A tryptophan on a strand marks this binding site, which is built from strands, loops and helices of a polyketide cyclase/dehydrase from Actinomycetota. The binder is an 82-residue minibinder. Every structure and effect on binding here comes from computation, not experiment.

Target: MTERIEVQRTIAAAAPDVFAVLCDPQGHVAIDSSGMLQSAEGDPVGGVGDQFVVHMDREALNDFPEFGKYDVTVDITEFERDRLIAWTVLGKIQPPIGHVYGYRLEPTEDGSATVVTSFYDWSNIDPKWREAGIFPILSEGALRATLGILDRTVRRGYPRG

Starting binder and first lead: VPTEEEREEIQRELRRKLRRLRRLLRIRRQIMEAIEEVRSGRANASSLYVQGLLDMLYIADELIREARRDLRRFIRRNILDE

Here is the predicted structure of the unmutated complex.
């Protein structure tokens, strides 16, 4: 029926404060559970079609040092200020795979907290990749880990530059 | 008719091409193992990290296809005509 997974967490912060982290390229580095992301560059995103670049270093992390320094581009595909941000990730693959990641935010009644849904959707992936049999590439556990770091990051702050 | 030195050079080049292909296949296997660690939840991962793995798989497959074509051409020209 669905090629989509979602996990939720209530974060004790207002929706604009949660959303600001998700619009900031450095916010994505701060909430990364893998340790792979080294830095990012770009302006805070403000709408569909906005992009930012994230820098990774396979040599420094010693997973696949033969590939050296490596960049990916985040391409915003859905955007509603303080409510929804979604993206696909662009790299070397042509045509792009077409799977989508994102967050939906719903403020609580008094606005002091936000119900945050982290989602991953592979329902519209390129048929060639569907045949590979490796999807979903992320688990619910992976989404929960990043969402937990987002919670801490919003409430405690992170380096902005 | 190839000389002994020419035959030795053909064998050296064949060994280089086979080593390259074997190295690429090993790298691909390691990438697939990393993908399985992520899929199973045994490794931490983000959307951006996994894109790197998928890009590497894509590049490895292109390089393997190229290496196989190059090897087949080399064998056809230098070995099978003997």

## Mutant 1

Problem: I'm tempted to drop R23F+L54F. Would I miss a better binder?

Solution: No, predicted binding falls sharply. The lead's Arg23 only grazes target Glu66, while Leu54, in the binder's second helix, rests against target Ile97 and Ile137. A rigid ring may fit poorly there, but the mutant yields no reliable pose to check.

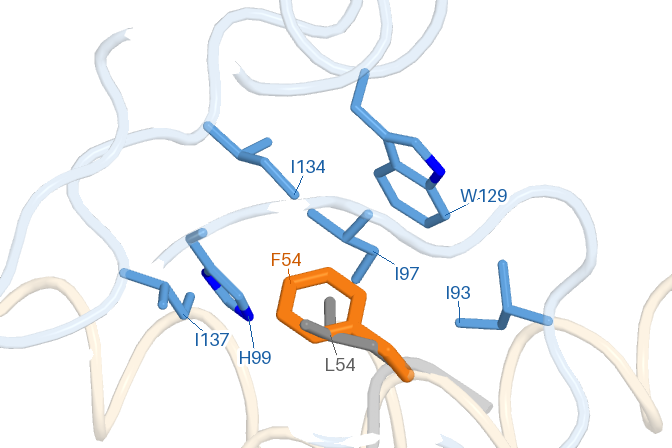
L54F near target Ile97 and Ile137, with the old side chain gray, the new one orange and target residues blue. The close-ups each come from a single predicted structure, whose polar contacts are dashed; the text follows the consensus of the predictions, so the two can differ.

## Mutant 2

Problem: Is R39Y+S47L a stronger binder?

Solution: No, it is predicted to be far weaker. Binder Arg39, in the first helix, hydrogen-bonds to the target backbone at Ile134 and Pro136, and binder Ser47 to target Trp87. Leucine's side chain cannot hydrogen-bond, and tyrosine hardly mimics arginine, though no dependable pose emerges to confirm either loss.

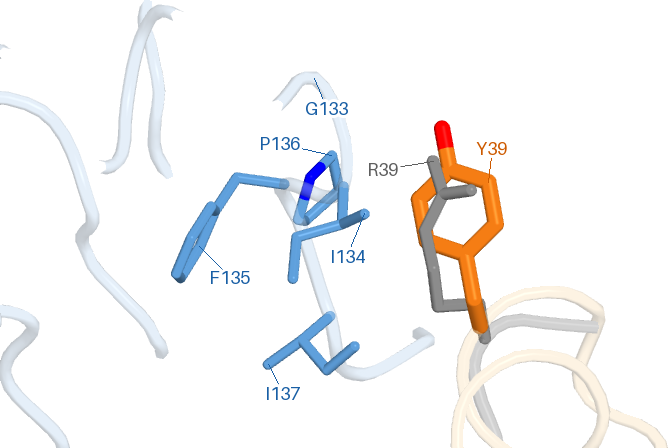
R39Y beside target Ile134, Pro136 and Ile137.

## Mutant 3

Problem: If we swap in S46W+L53D, does the binder hold on differently?

Solution: Yes, its modelled hold weakens. In the binder's loop, Trp46 trades serine's hydrogen bond to target Asp32 for contacts with target Ser34 and Ala142. Binder Asp53 gains a salt bridge to target Arg58, but the pose shifts and Ser47 loses target Trp87, perhaps outweighing the gains.

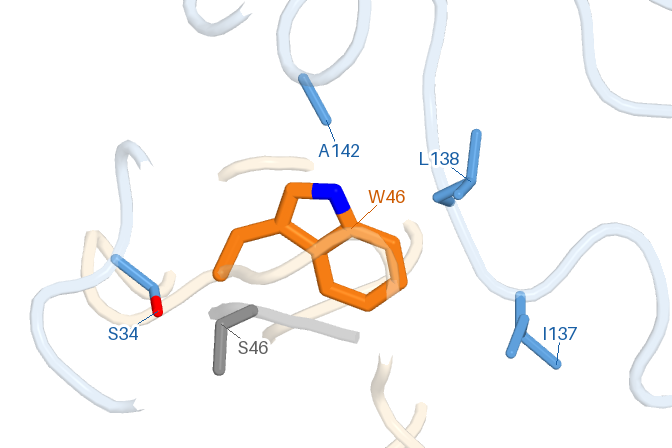
S46W near target Ser34 and Ala142, with the old binder overlaid on the new pose.

## Mutant 4

Problem: Which binds more tightly, I35V+Q51S or the current lead?

Solution: The lead, by prediction. Both side chains shrink: binder position 35 moves from target Ile134 to Ile137, and position 51 keeps target Val89 but loses Val72. Binder Arg39 and Tyr58 also lose hydrogen bonds, suggesting a looser fit.

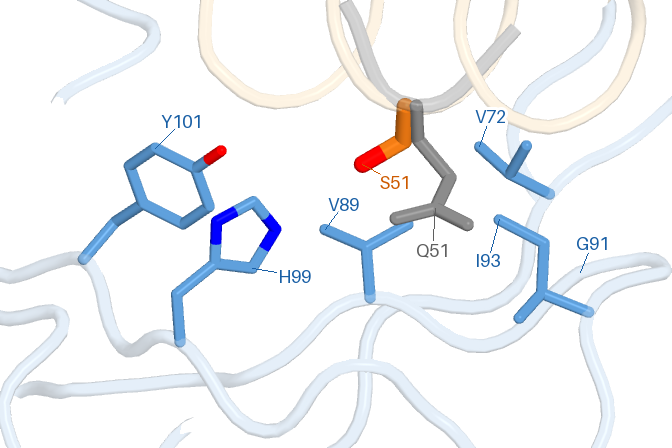
Q51S near target Val72 and Val89.

## Mutant 5

Problem: Is R23L+L54M a poorer binder than the current lead?

Solution: Yes, it is predicted to be poorer. Binder Leu23 makes no lasting contact. Flexible Met54 keeps target Ile97 and exchanges Ile137 for Trp129, Ile134 and Phe135, while binder Asp55 loses target Tyr70. The contacts give no clear explanation.

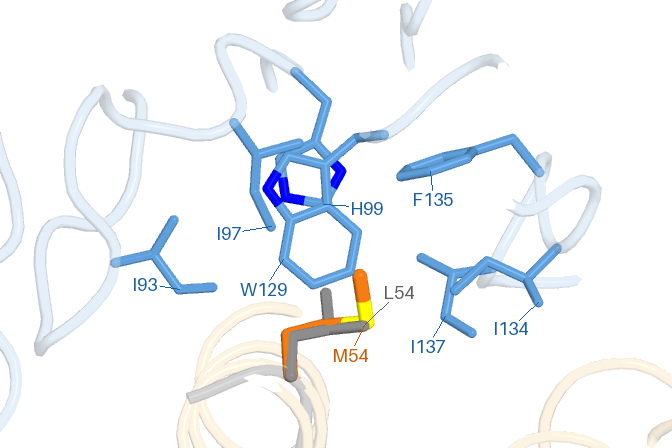
L54M among target Ile97, Trp129, Ile134 and Phe135.

## Mutant 6

Problem: Would dropping D55H+M56D mean missing a better binder?

Solution: No, computed binding declines. Binder Asp55 hydrogen-bonds to target Tyr70 and the backbone of Lys92 and Ile93; histidine keeps only packing. Binder Asp56 pairs with target Arg58 but gives up methionine's contact with target Phe64. One salt bridge apparently cannot repay these losses.

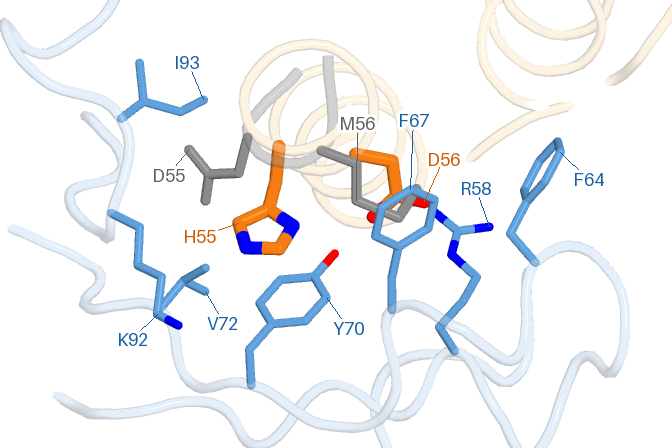
D55H+M56D near target Arg58, Phe64, Tyr70 and Lys92.

## Mutant 7

Problem: Does S47K+I59K bind more strongly?

Solution: No, much more weakly in the prediction, with no trustworthy pose. The lead's Ser47 sits by target Trp87 and Tyr101, and its Ile59 lies against target Lys92. Lysines could crowd the aromatic pair and repel that positive charge.

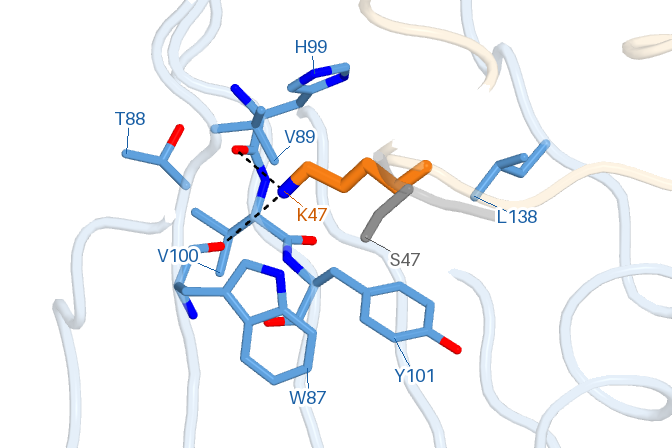
S47K beside target Trp87 and Tyr101.

## Mutant 8

Problem: Does swapping in A45D+Y58R change the binder's hold?

Solution: Yes, the predicted hold is far weaker. The lead's Ala45 backbone bonds to target Ser33, while its Tyr58 touches target Lys92, Ile93 and Trp129 and bonds to the Gln94 backbone. Replacing that ring with a positive charge may be costly, but the mutant's placement is too uncertain to tell.

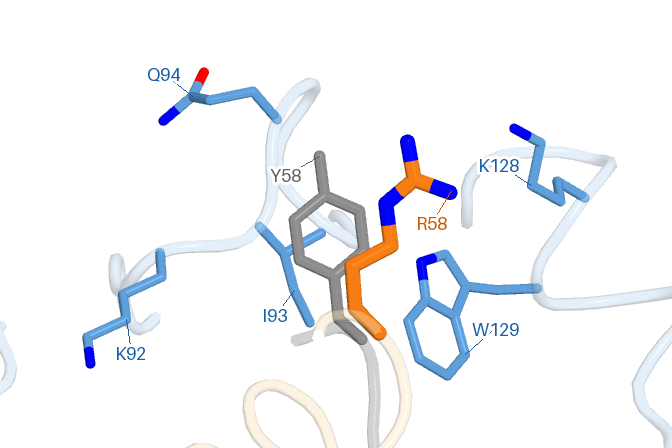
Y58R near target Lys92, Ile93, Gln94 and Trp129.

## Mutant 9

Problem: Compare D55W+Y58L with the current lead: which binds more tightly?

Solution: The lead, by a wide predicted margin. No convincing complex forms. Tryptophan at binder position 55 probably cannot reproduce aspartate's hydrogen bonds to the target's Lys92 loop, and leucine at 58 lacks tyrosine's ring and hydroxyl.

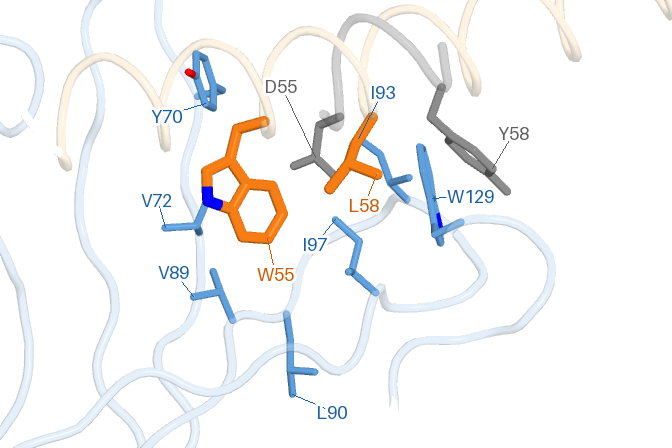
D55W+Y58L near target Tyr70, Ile93 and Trp129.

## Mutant 10

Problem: Is S47H+D55V poorer than the current lead?

Solution: Yes, modelled binding is poorer. Binder His47 preserves the bond to target Trp87, but Val55 merely touches target Ile93, with aspartate's hydrogen bonds gone. That loss seems the likelier cause, although binder Leu48 also loses packing.

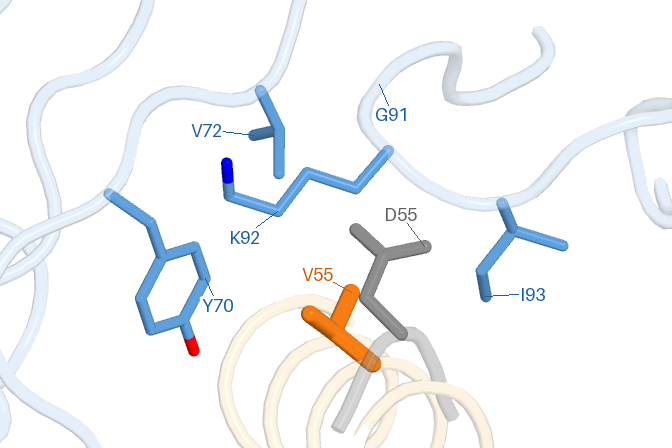
D55V near target Tyr70, Lys92 and Ile93.

## Mutant 11

Problem: If I drop N44G+Y49E, do I miss a better binder?

Solution: No, it is expected to bind about equally, so the lead stays. Binder Gly44 loses asparagine's contact with target Ser33. Binder Glu49 retains tyrosine's contacts with target Ser34 and Met36 and adds a salt bridge to target Arg58. The effects may cancel, or both may be small.

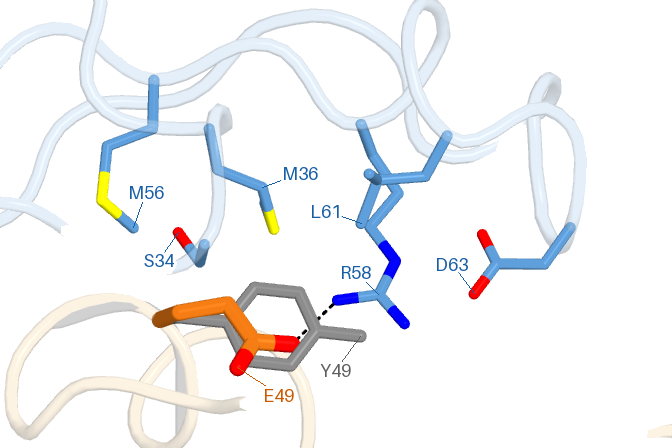
Y49E near target Ser34, Met36 and Arg58.

## Mutant 12

Problem: Is N44F+L48P a stronger binder?

Solution: Yes, it is predicted to be stronger and becomes the current lead. Binder Phe44 leaves target Ser33 for Gly141, Ala142 and Ala145, whose small size plausibly lets a ring lie against their helix. Binder Pro48 keeps leucine's contacts with target Leu37, Val54 and Val72, trading Val74 and Val89 for Met56. Proline often suits a helix's first turn, as here. Either edit could drive the gain, which comes despite binder Asp55 losing target Tyr70.

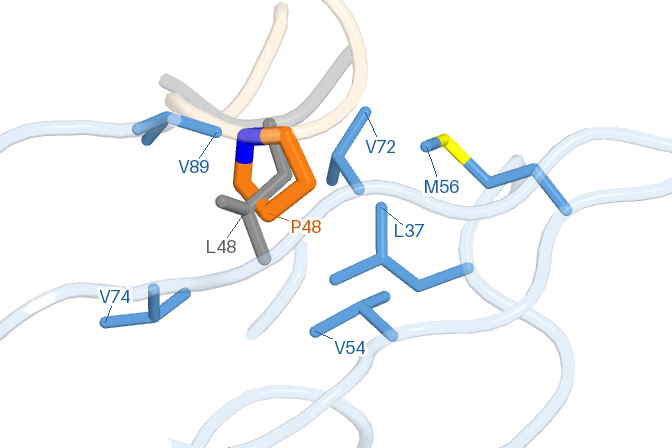
L48P among target Leu37, Val54, Met56 and Val72.

## Mutant 13

Problem: With M32A+P48D swapped in, does the hold change?

Solution: Yes, it slips in the model. Binder position 32 loses only a faint touch on target Ile134. Binder Asp48 bonds to target His28 but puts a charge among target Leu37, Val54 and Val72, where shedding water is probably costly.

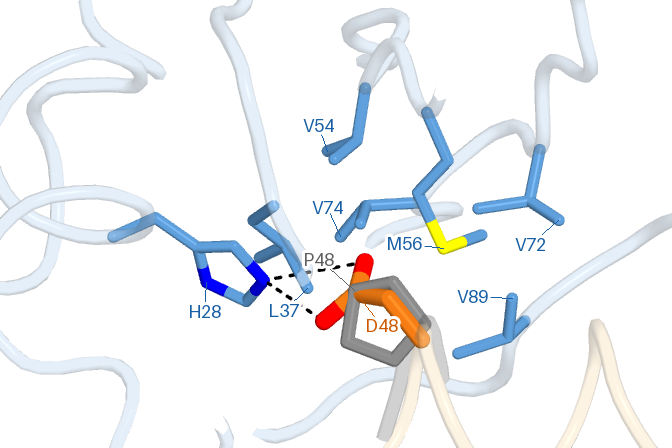
P48D near target His28, Leu37, Val54 and Val72.

## Mutant 14

Problem: Which binds more tightly, Y49E+G52A or the current lead?

Solution: The mutant, by prediction, and it becomes the lead. Binder Glu49 again pairs with target Arg58, though close to the like-charged target Asp63. Where glycine made little contact, binder Ala52 meets target Met56 and Tyr70, and binder Asp55 regains Tyr70. Alanine's gap-filling methyl and helix preference may matter most, since Y49E brought no net gain alongside N44G, but neither edit is tested alone.

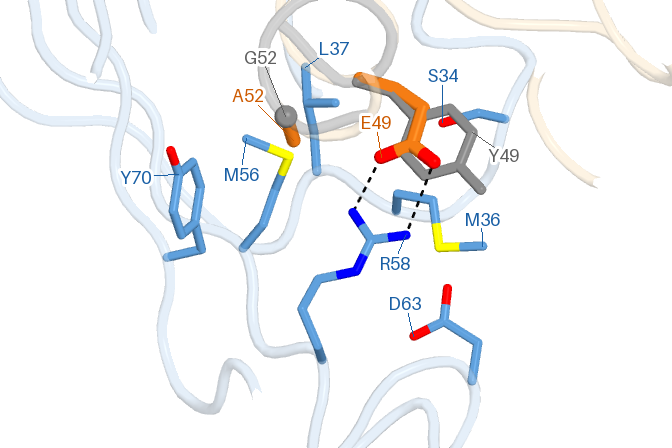
Y49E+G52A near target Met56, Arg58, Asp63 and Tyr70.

## Mutant 15

Problem: Is S47A+P48A a poorer binder than the current lead?

Solution: Yes, computed binding is poorer. Binder Ala47 still touches target Tyr101 but lacks the hydroxyl that bonds to Trp87. Binder Ala48 keeps target Leu37 and Val54, so the lost bond or proline's rigidity may account for the decline.

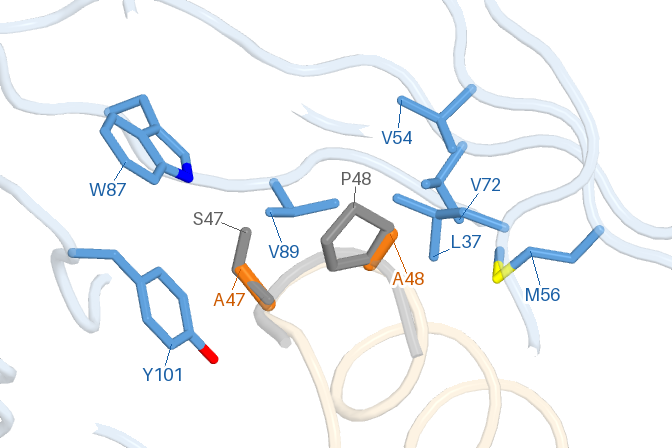
S47A+P48A near target Leu37, Val54, Trp87 and Tyr101.

## Mutant 16

Problem: I'm tempted to drop R39K+D55N. Would I miss a better binder?

Solution: No, predicted binding drops steeply. Binder Lys39 keeps the bond to target Ile134 and adds a backbone bond to Ile137, but loses Pro136. Binder Asn55 scarcely reaches target Lys92 and Ile93. Even these conservative edits break hydrogen bonds, suggesting that precise geometry, and charge at 55, matter.

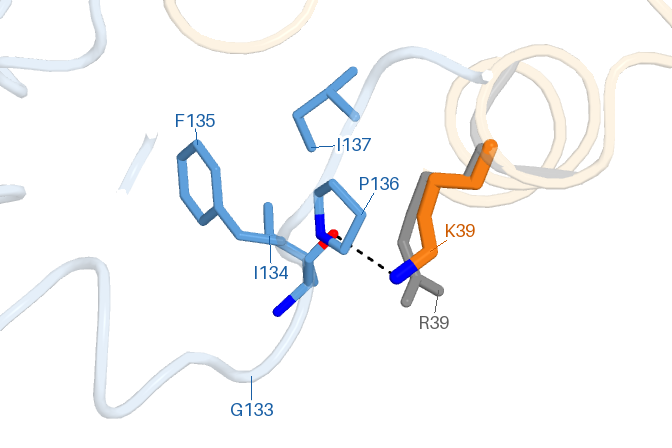
R39K beside target Ile134, Pro136 and Ile137.

## Mutant 17

Problem: Is V38M+A45G a stronger binder?

Solution: No, it is modelled as weaker. Binder Val38 sits against target Ile137, which methionine only brushes. Binder position 45 makes little contact either way, though glycine may loosen the loop.

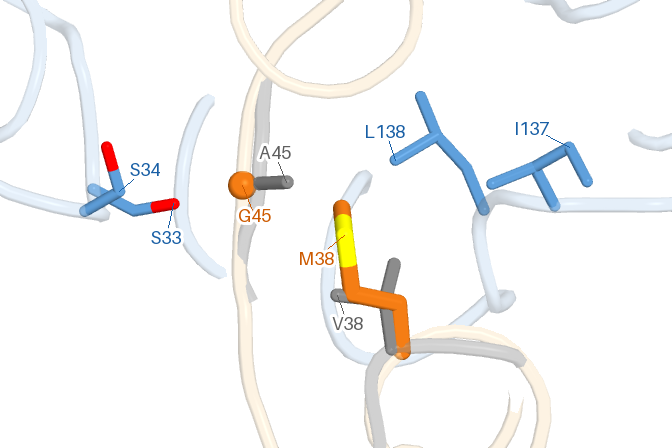
V38M+A45G near target Ser33, Ser34, Ile137 and Leu138.

## What the target wants

The best design is mutant 14, carrying N44F+L48P+Y49E+G52A. It has a confidently modelled interface and is predicted to bind far better than the start.

Final binder: VPTEEEREEIQRELRRKLRRLRRLLRIRRQIMEAIEEVRSGRAFASSPEVQALLDMLYIADELIREARRDLRRFIRRNILDE

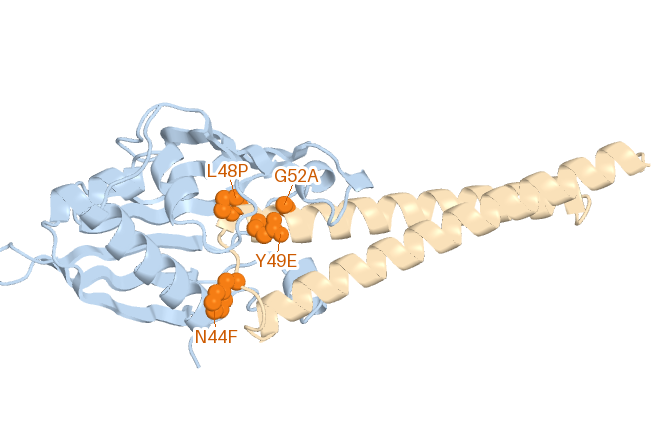
The final complex, with the target pale blue, the binder pale orange and changed side chains as orange spheres.

Because edits come in pairs, individual preferences remain inferences. The predictions favor keeping the binder's polar anchors: Arg39 against the target backbone at Ile134 and Pro136, Ser46 at target Asp32, Ser47 at target Trp87, and Asp55 at target Tyr70 and the Lys92 loop.

Around these, they favor well-fitted packing. That means an aromatic ring at binder position 44 against the target's Ala142 helix, nonpolar proline at 48, alanine at 52 beside target Tyr70, leucine at 54, methionine at 56 by target Phe64 and Phe67, and tyrosine at 58. Glutamate at 49 is accommodated beside target Arg58.

They disfavor charge in the hydrophobic pocket around binder position 48, new positive charges near target Lys92, and replacing the anchors, even with close relatives. A salt bridge to target Arg58 seems not to be worth sacrificing existing packing or hydrogen bonds.